Engineer: The target is ribonuclease VapC: MIFVDTNVFVYAVGKPHPLREEAQEFFISSKKSRKKLVTSAEVLQELIHIYLPVNRISTLDSALKLARGVSDEILPIEEQTVIHARQLLESFPWLSPRDLLHLAVCQIYGIKYIKTYDRALESASKKAL

The starting minibinder is: VSRRRRSSASEEEKAALMDFVRLILAGVPDDEARALLARGRSMSADDLRRFALSLFNEFFSQD

Backbone model:
């Protein structure tokens, strides 16, 4: 089971870029290996936050369709998730608020792996999960 | 040439690529989706990979 971070979806639906193909190949490879993919409601909200202010509605819709299509589950954000993320700050003070929340989701739901292009989140996940 | 090995990995890759094509085609009219799926089933793994990526770029990367 792999938690998929926001930037994987952003690259996959974005303009030509080396990471675009890498992200697309990640989704193909996960189907071949039959690995379950998950994400969270915070990732969907982050996609809205990225694209809506710049009026890129068709790109937003593509990213949301991809996230909902490849994910076996979209995990909720609850009060306990937020409080857990606050506690993770003590161990990972350099992570952004959203990255702390992603890490908290993974710990609460027992997810051992995160796919991300963010080196700080990737490194923290190897220590925390 | 990689023909020295059995093609079981190619069959697994084709199955994964077909699952990805089905994902891309979600919400496409049934007749169009069936035709595209039938085309994909007749392809080699290499051709199917190119086909799947072209469908992704057509249906997801419109901006």
């Amino acid at each position: 089971m792999i938690f998929v971070d926001t930037n994987v979806f952003v690259y996959a639906v974005g303009k030509p870029h080396p990471l675009r193909e890498e992200a697309q190949e990640f989704f193909i490879s996960s189907k071949k290996s039959r690995k379950k993919l998950v994400t969270s409601a915070e990732v969907l909200q982050e996609l809205i936050h990225i694209y809506l202010p710049v009026n890129r509605i068709s790109t937003l819709d593509s990213a949301l369709k991809l996230a909902r299509g490849v994910s076996d589950e979209i995990l909720p954000i609850e009060e306990q998730t937020v409080i857990h993320a606050r506690q993770l700050l003590e161990s990972f003070p350099w992570l952004s608020p959203r990255d702390l929340l992603h890490l908290a989701v993974c710990q609460i739901y027992g997810i051992k792996y995160i796919k991300t292009y963010d080196r700080a989140l990737e490194s923290a996940s190897k220590k925390a999960l | 040439v990689s023909r020295r090995r059995r093609s079981s990995a190619s069959e697994e890759e084709k199955a994964a690529l077909m699952d990805f094509v089905r994902l891309i085609l979600a919400g496409v009219p049934d007749d169009e989706a069936r035709a595209l799926l039938a085309r994909g089933r007749s392809m080699s793994a290499d051709d199917l990979r190119r086909f799947a990526l072209s469908l992704f770029n057509e249906f997801f990367s419109q901006d």

Analyst: All structures and binding outcomes here are computed predictions, not measurements.

Engineer: If we swap in Phe60→Ser, does the binder hold onto the target any differently?

Analyst: Yes, its predicted hold weakens, so the starting design remains the running best. Phe60, in the binder's third helix, rests against target Ser62, Lys65 and Leu66. The variant cannot be placed reliably, but small, polar serine probably covers that patch poorly.

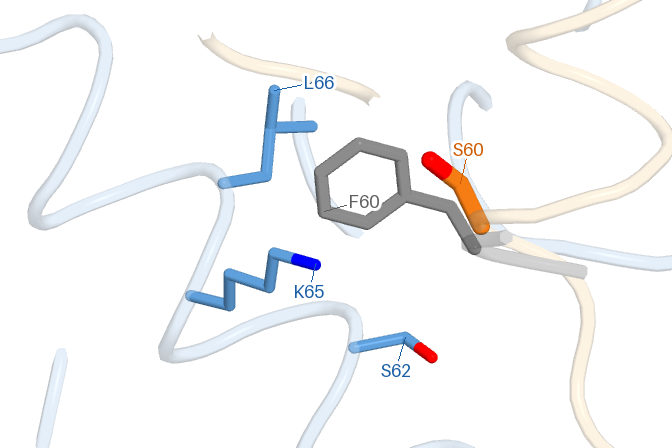
Phe60→Ser, with the old side chain gray, the new one orange, and target Ser62, Lys65 and Leu66 blue. Throughout, dashed lines are the polar contacts of just the one model drawn; the text goes by what most predictions agree on, which may be fewer bonds.

Engineer: Can I order Leu53→Phe/Ser61→Trp without worrying about losing binding?

Analyst: No, binding is expected to drop. Binder Leu53 lies against target Gln24 and Ile28, while loop residue Ser61 hydrogen-bonds to target Arg20. The rings may crowd these sites, but their placement is uncertain and neither edit is isolated.

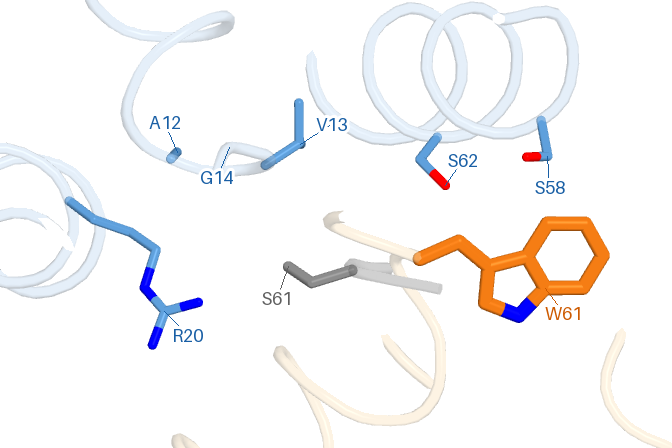
Ser61→Trp near target Ala12, Val13, Gly14 and Arg20.

Engineer: What happens to binding if we go with Phe60→Met?

Analyst: Predicted binding improves greatly, making this the running best. Methionine keeps the packing against target Ser62, Lys65 and Leu66 and the backbone hydrogen bond to Ser62. Binder Glu13 gains a salt bridge to target Lys32, and binder Leu53 and Phe56 reach target Glu21 and Val13, respectively. A flexible hydrophobic chain may let the helix settle better than a rigid ring does.

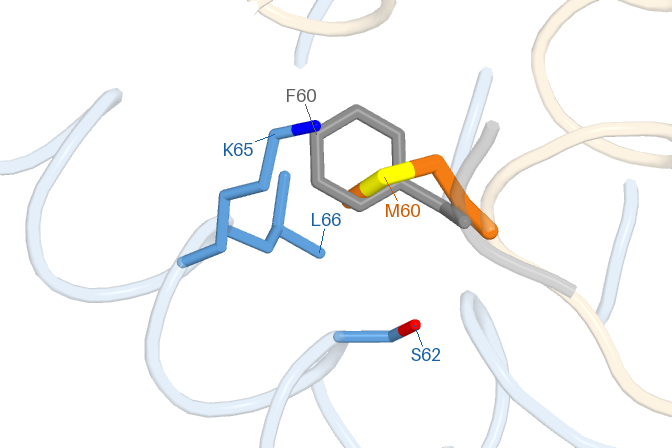
Phe60→Met beside target Ser62, Lys65 and Leu66.

Engineer: Does Ala16→Gly/Ser61→Ala impair binding?

Analyst: No, it improves modelled binding, and both edits carry forward. In the binder's first helix, Gly16 gives up most of alanine's contact with target Lys31 and Lys32. Binder Ala61 stays against target Val13 and Arg20, shedding the hydrogen bonds that serine by now makes to target Ala12 and Gln24.

Binder Asp19 gains a salt bridge to target Arg34, while binder Glu13 loses its own and Leu17 moves from target Ile28 to Lys32. The first helix may be reseating, though neither edit can take sole credit.

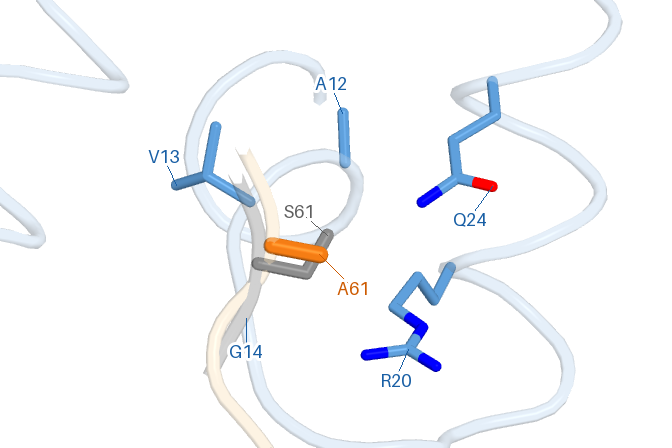
Ser61→Ala near target Ala12, Val13, Arg20 and Gln24.

Engineer: Real talk, is Asp19→Glu bad news for binding?

Analyst: No, the prediction is neutral, and Asp19 stays. The longer acid still pairs with target Arg34, so either length seems to serve. Binder Phe56 and Met60 lose some packing without evident cost.

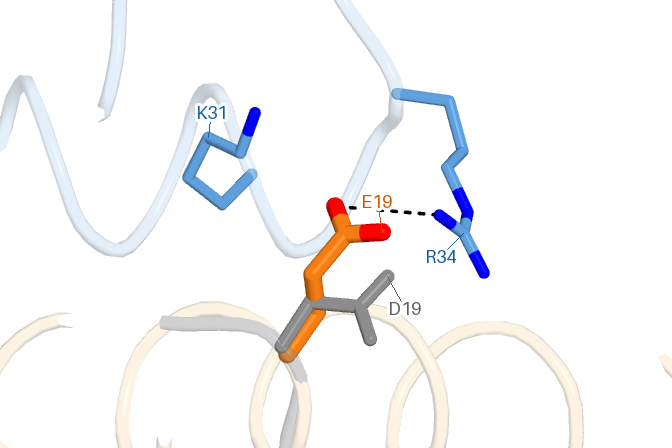
Asp19→Glu beside target Lys31 and Arg34.

Engineer: With Leu25→Met, does the binder hold on any differently?

Analyst: Not really; predicted binding is much as before, so Leu25 stays. Neither side chain at this first-helix position engages the target consistently.

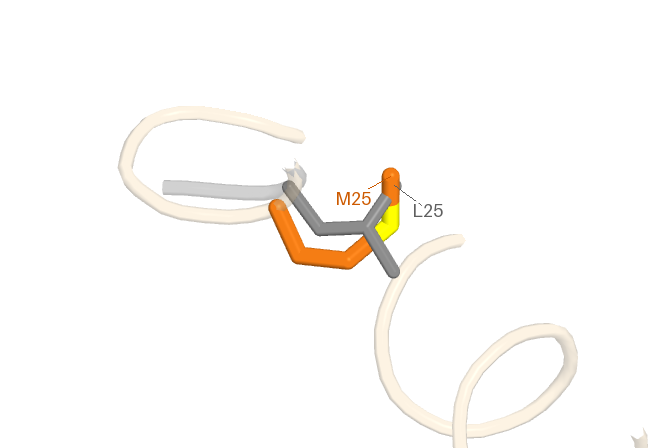
Leu25→Met, with no target residue close enough to draw.

Engineer: Can I order Phe56→Ser/Met60→Ile without losing binding?

Analyst: No, predicted binding drops sharply. Binder Phe56 spans target Ala12, Val13, Gln24 and Leu66, whereas serine reaches only Gln24, albeit with a hydrogen bond. Binder Ile60 leaves methionine's patch for target Val13 and Arg20. Both positions lose target Leu66, suggesting that lost hydrophobic cover is costly, though their shares cannot be separated.

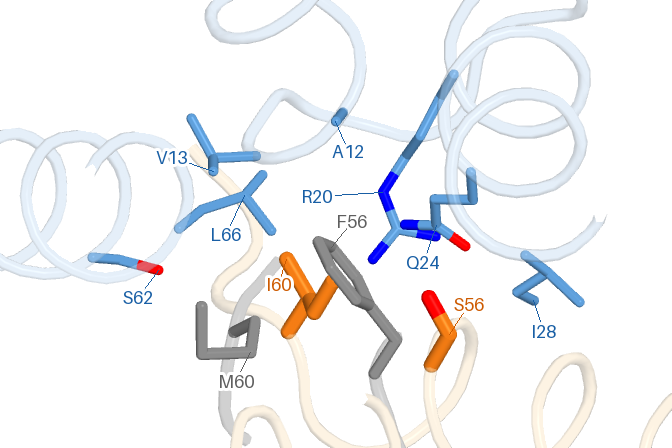
Phe56→Ser/Met60→Ile among target Val13, Arg20, Gln24 and Leu66.

Engineer: What happens if we go with Ala26→Leu?

Analyst: Computed binding is roughly unchanged, so the edit is set aside. This binder loop position hydrogen-bonds to target Lys65 through its backbone, which either residue can do. Leucine adds packing against that lysine, while binder Leu23 loses target Val70.

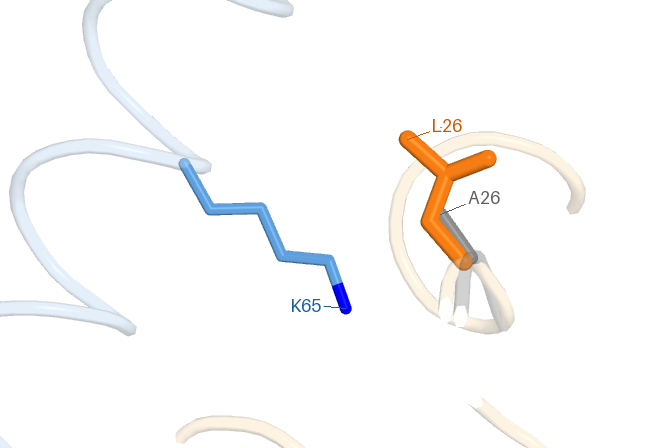
Ala26→Leu beside target Lys65.

Engineer: Does Ala15→Trp/Ala26→Glu impair binding?

Analyst: No, predicted binding is left intact, and the running best stands. Binder position 15 only grazes target Arg34 with either side chain, and Glu26 keeps the backbone bond to target Lys65. Binder Asp19 loses its salt bridge, which hints that the bridge is dispensable.

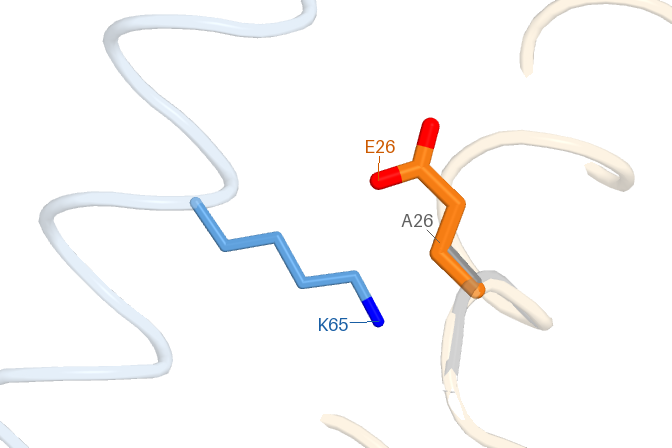
Ala26→Glu beside target Lys65.

Engineer: Is Ala26→Glu/Asn57→Gln bad news for binding?

Analyst: No, good news: predicted binding rises, and this becomes the running best. Binder position 26 keeps its backbone bond to target Lys65, and position 57 its hydrogen bond to target Gln24. Nearby, binder Leu53 regains target Glu21, and binder Phe56 trades target Val13 for Phe27, while some other packing is lost. The longer amide may adjust how the third helix sits, but neither edit appears alone.

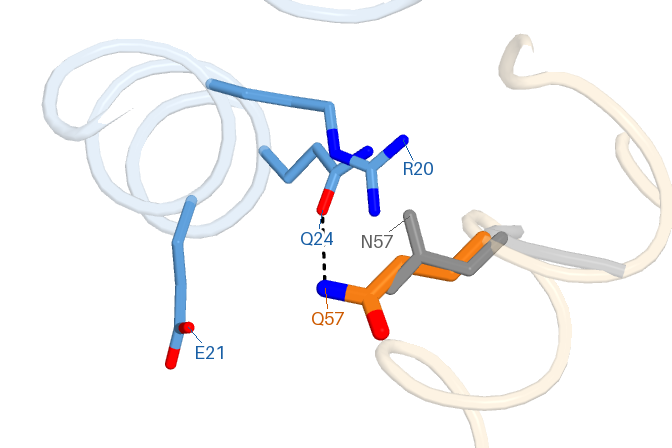
Asn57→Gln near target Arg20, Glu21 and Gln24.

Engineer: If we swap in Glu13→Asp/Ile24→Tyr, does the hold change?

Analyst: Yes, the modelled hold is far weaker. Either acid at binder position 13 touches target Lys32. Binder Tyr24, however, loses isoleucine's backbone bond to target Lys65 and only brushes that residue and target Ile28. The bulky ring may displace the first helix, though the shorter acid could contribute.

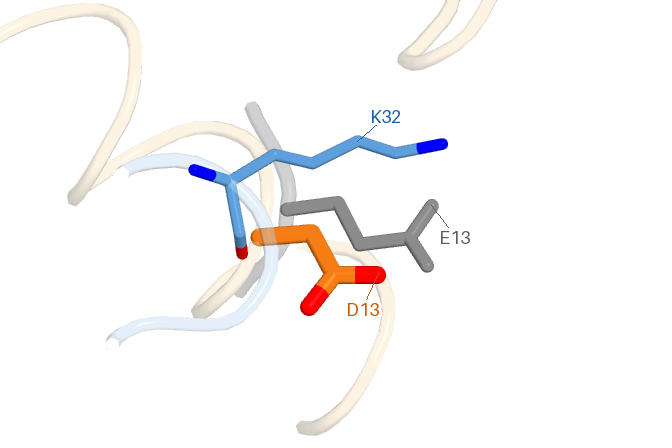
Glu13→Asp beside target Lys32.

Engineer: Can I order Arg22→Glu/Ser54→Glu without worrying?

Analyst: Yes, binding is expected to hold steady, though the running best stays. Neither helical position makes lasting contact with the target before or after, which may explain why the added negative charge is tolerated.

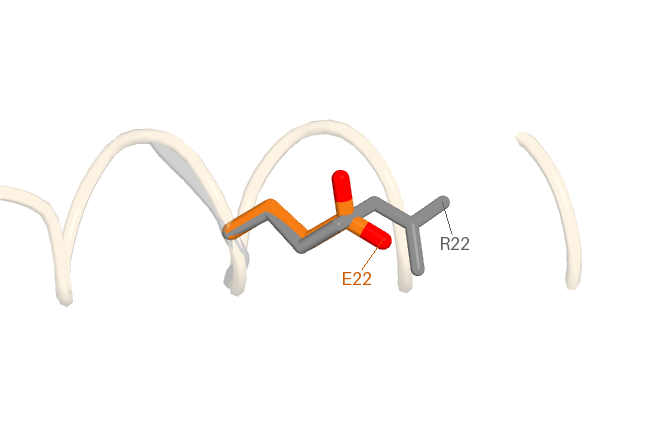
Arg22→Glu, with no target residue near enough to show.

Engineer: What happens to binding with Ala61→Phe?

Analyst: It gets weaker in the prediction. Alanine tucks against target Val13 and Arg20, whereas phenylalanine lies against target Gly14 and Lys15. Neighbouring binder Gln62 loses its backbone-to-backbone hydrogen bonds with target Val13 and Gly14, so the ring plausibly pushes the two chains apart.

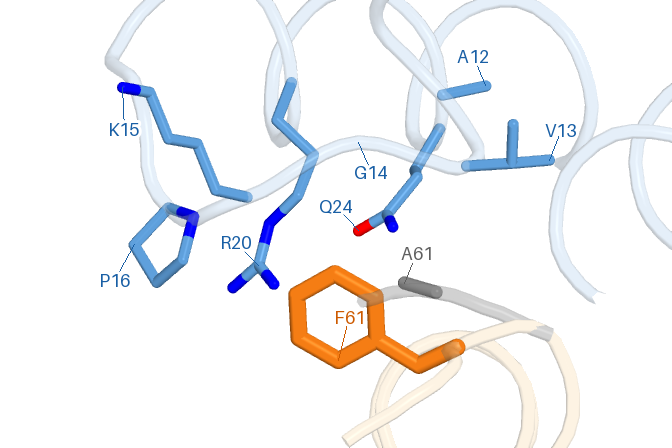
Ala61→Phe among target Val13, Gly14, Lys15 and Arg20.

Engineer: Does Val21→Ile/Asp31→Gly impair binding?

Analyst: No, computed binding is about the same, and neither edit is kept. These positions, in the binder's first and second helices, have no persistent target partner in either version.

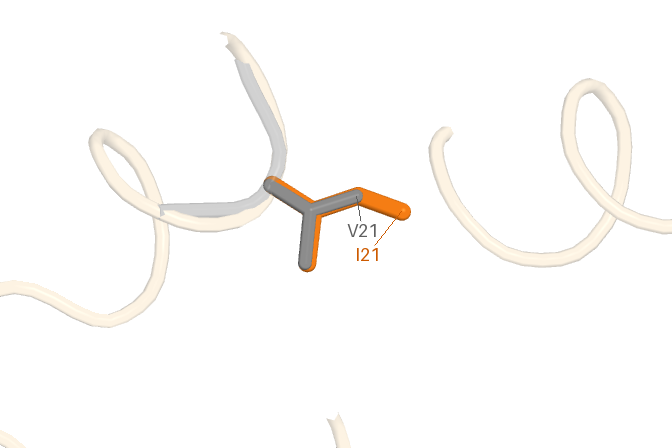
Val21→Ile, with no target residue within drawing range.

Engineer: Real talk, is Glu12→Ser/Asp63→Asn bad news?

Analyst: No, it's neutral for predicted binding, leaving the running best in place. Binder position 12 skims target Lys32, and position 63 skims target Lys15 and Pro16, before and after. Such glancing contacts probably make little use of either charge.

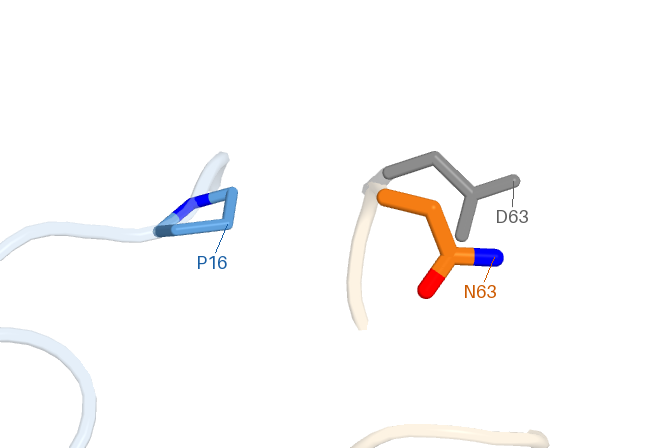
Asp63→Asn near target Pro16.

Engineer: With Phe20→Trp/Ile24→Asn, does the binder hold on any differently?

Analyst: Yes, it is predicted to hold far less well. Binder Phe20 nestles among target Phe27, Ile28, Lys31, Leu66 and Val70, and binder Ile24 makes the backbone bond to target Lys65. No dependable bound arrangement emerges for the variant, so the cause is uncertain: tryptophan may overfill the site, or polar asparagine may unsettle the helix.

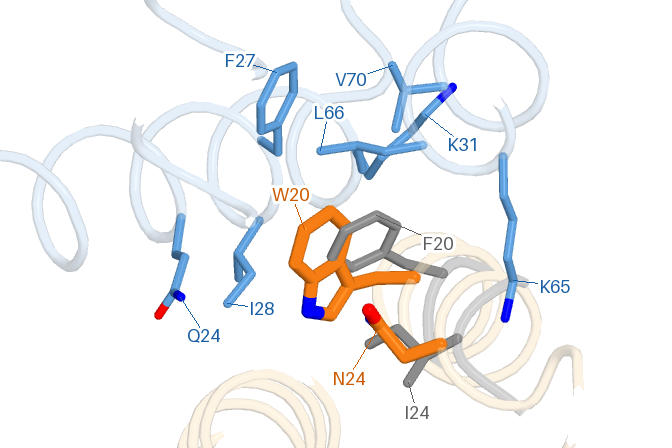
Phe20→Trp/Ile24→Asn among target Phe27, Ile28, Lys65, Leu66 and Val70.

Engineer: Which design comes out best overall?

Analyst: The one carrying Ala16→Gly/Ala26→Glu/Asn57→Gln/Phe60→Met/Ser61→Ala, predicted to bind far better than the start: VSRRRRSSASEEEKAGLMDFVRLILEGVPDDEARALLARGRSMSADDLRRFALSLFQEFMAQD

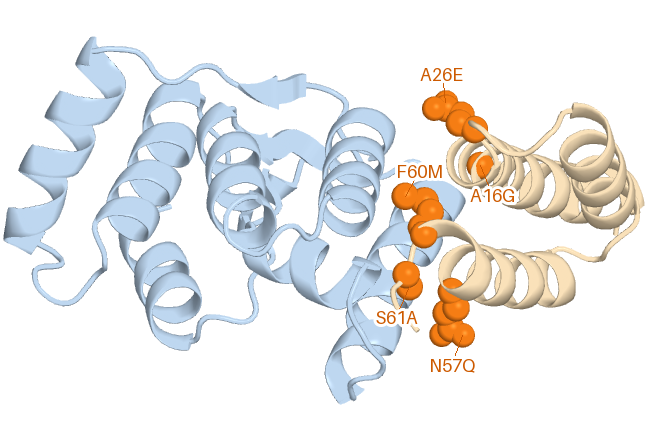
The final complex, with the target pale blue, the binder pale orange and side chains that differ from the start as orange spheres.

Engineer: What does this target want from a binder?

Analyst: The predictions favor hydrophobic side chains over target Phe27, Ile28, Leu66 and Val70, supplied by binder Phe20, Leu53, Phe56 and Met60. Flexible methionine at 60 is the one gain traceable to a single edit.

Around that core, they favor small Ala61, leaving room for binder Gln62 to pair with the target backbone. The best design also has binder Gln57 hydrogen-bonding to target Gln24, the backbone at binder positions 23, 24 and 26 engaging target Lys65, and salt bridges from binder Asp19 and Arg49 to target Arg34 and Glu25, respectively.

They disfavor serine at binder position 60 and a bulky ring at 61. On the evidence of paired edits only, they also argue against enlarging binder Phe20 or Leu53, shrinking Phe56, or replacing Ile24 with tyrosine or asparagine.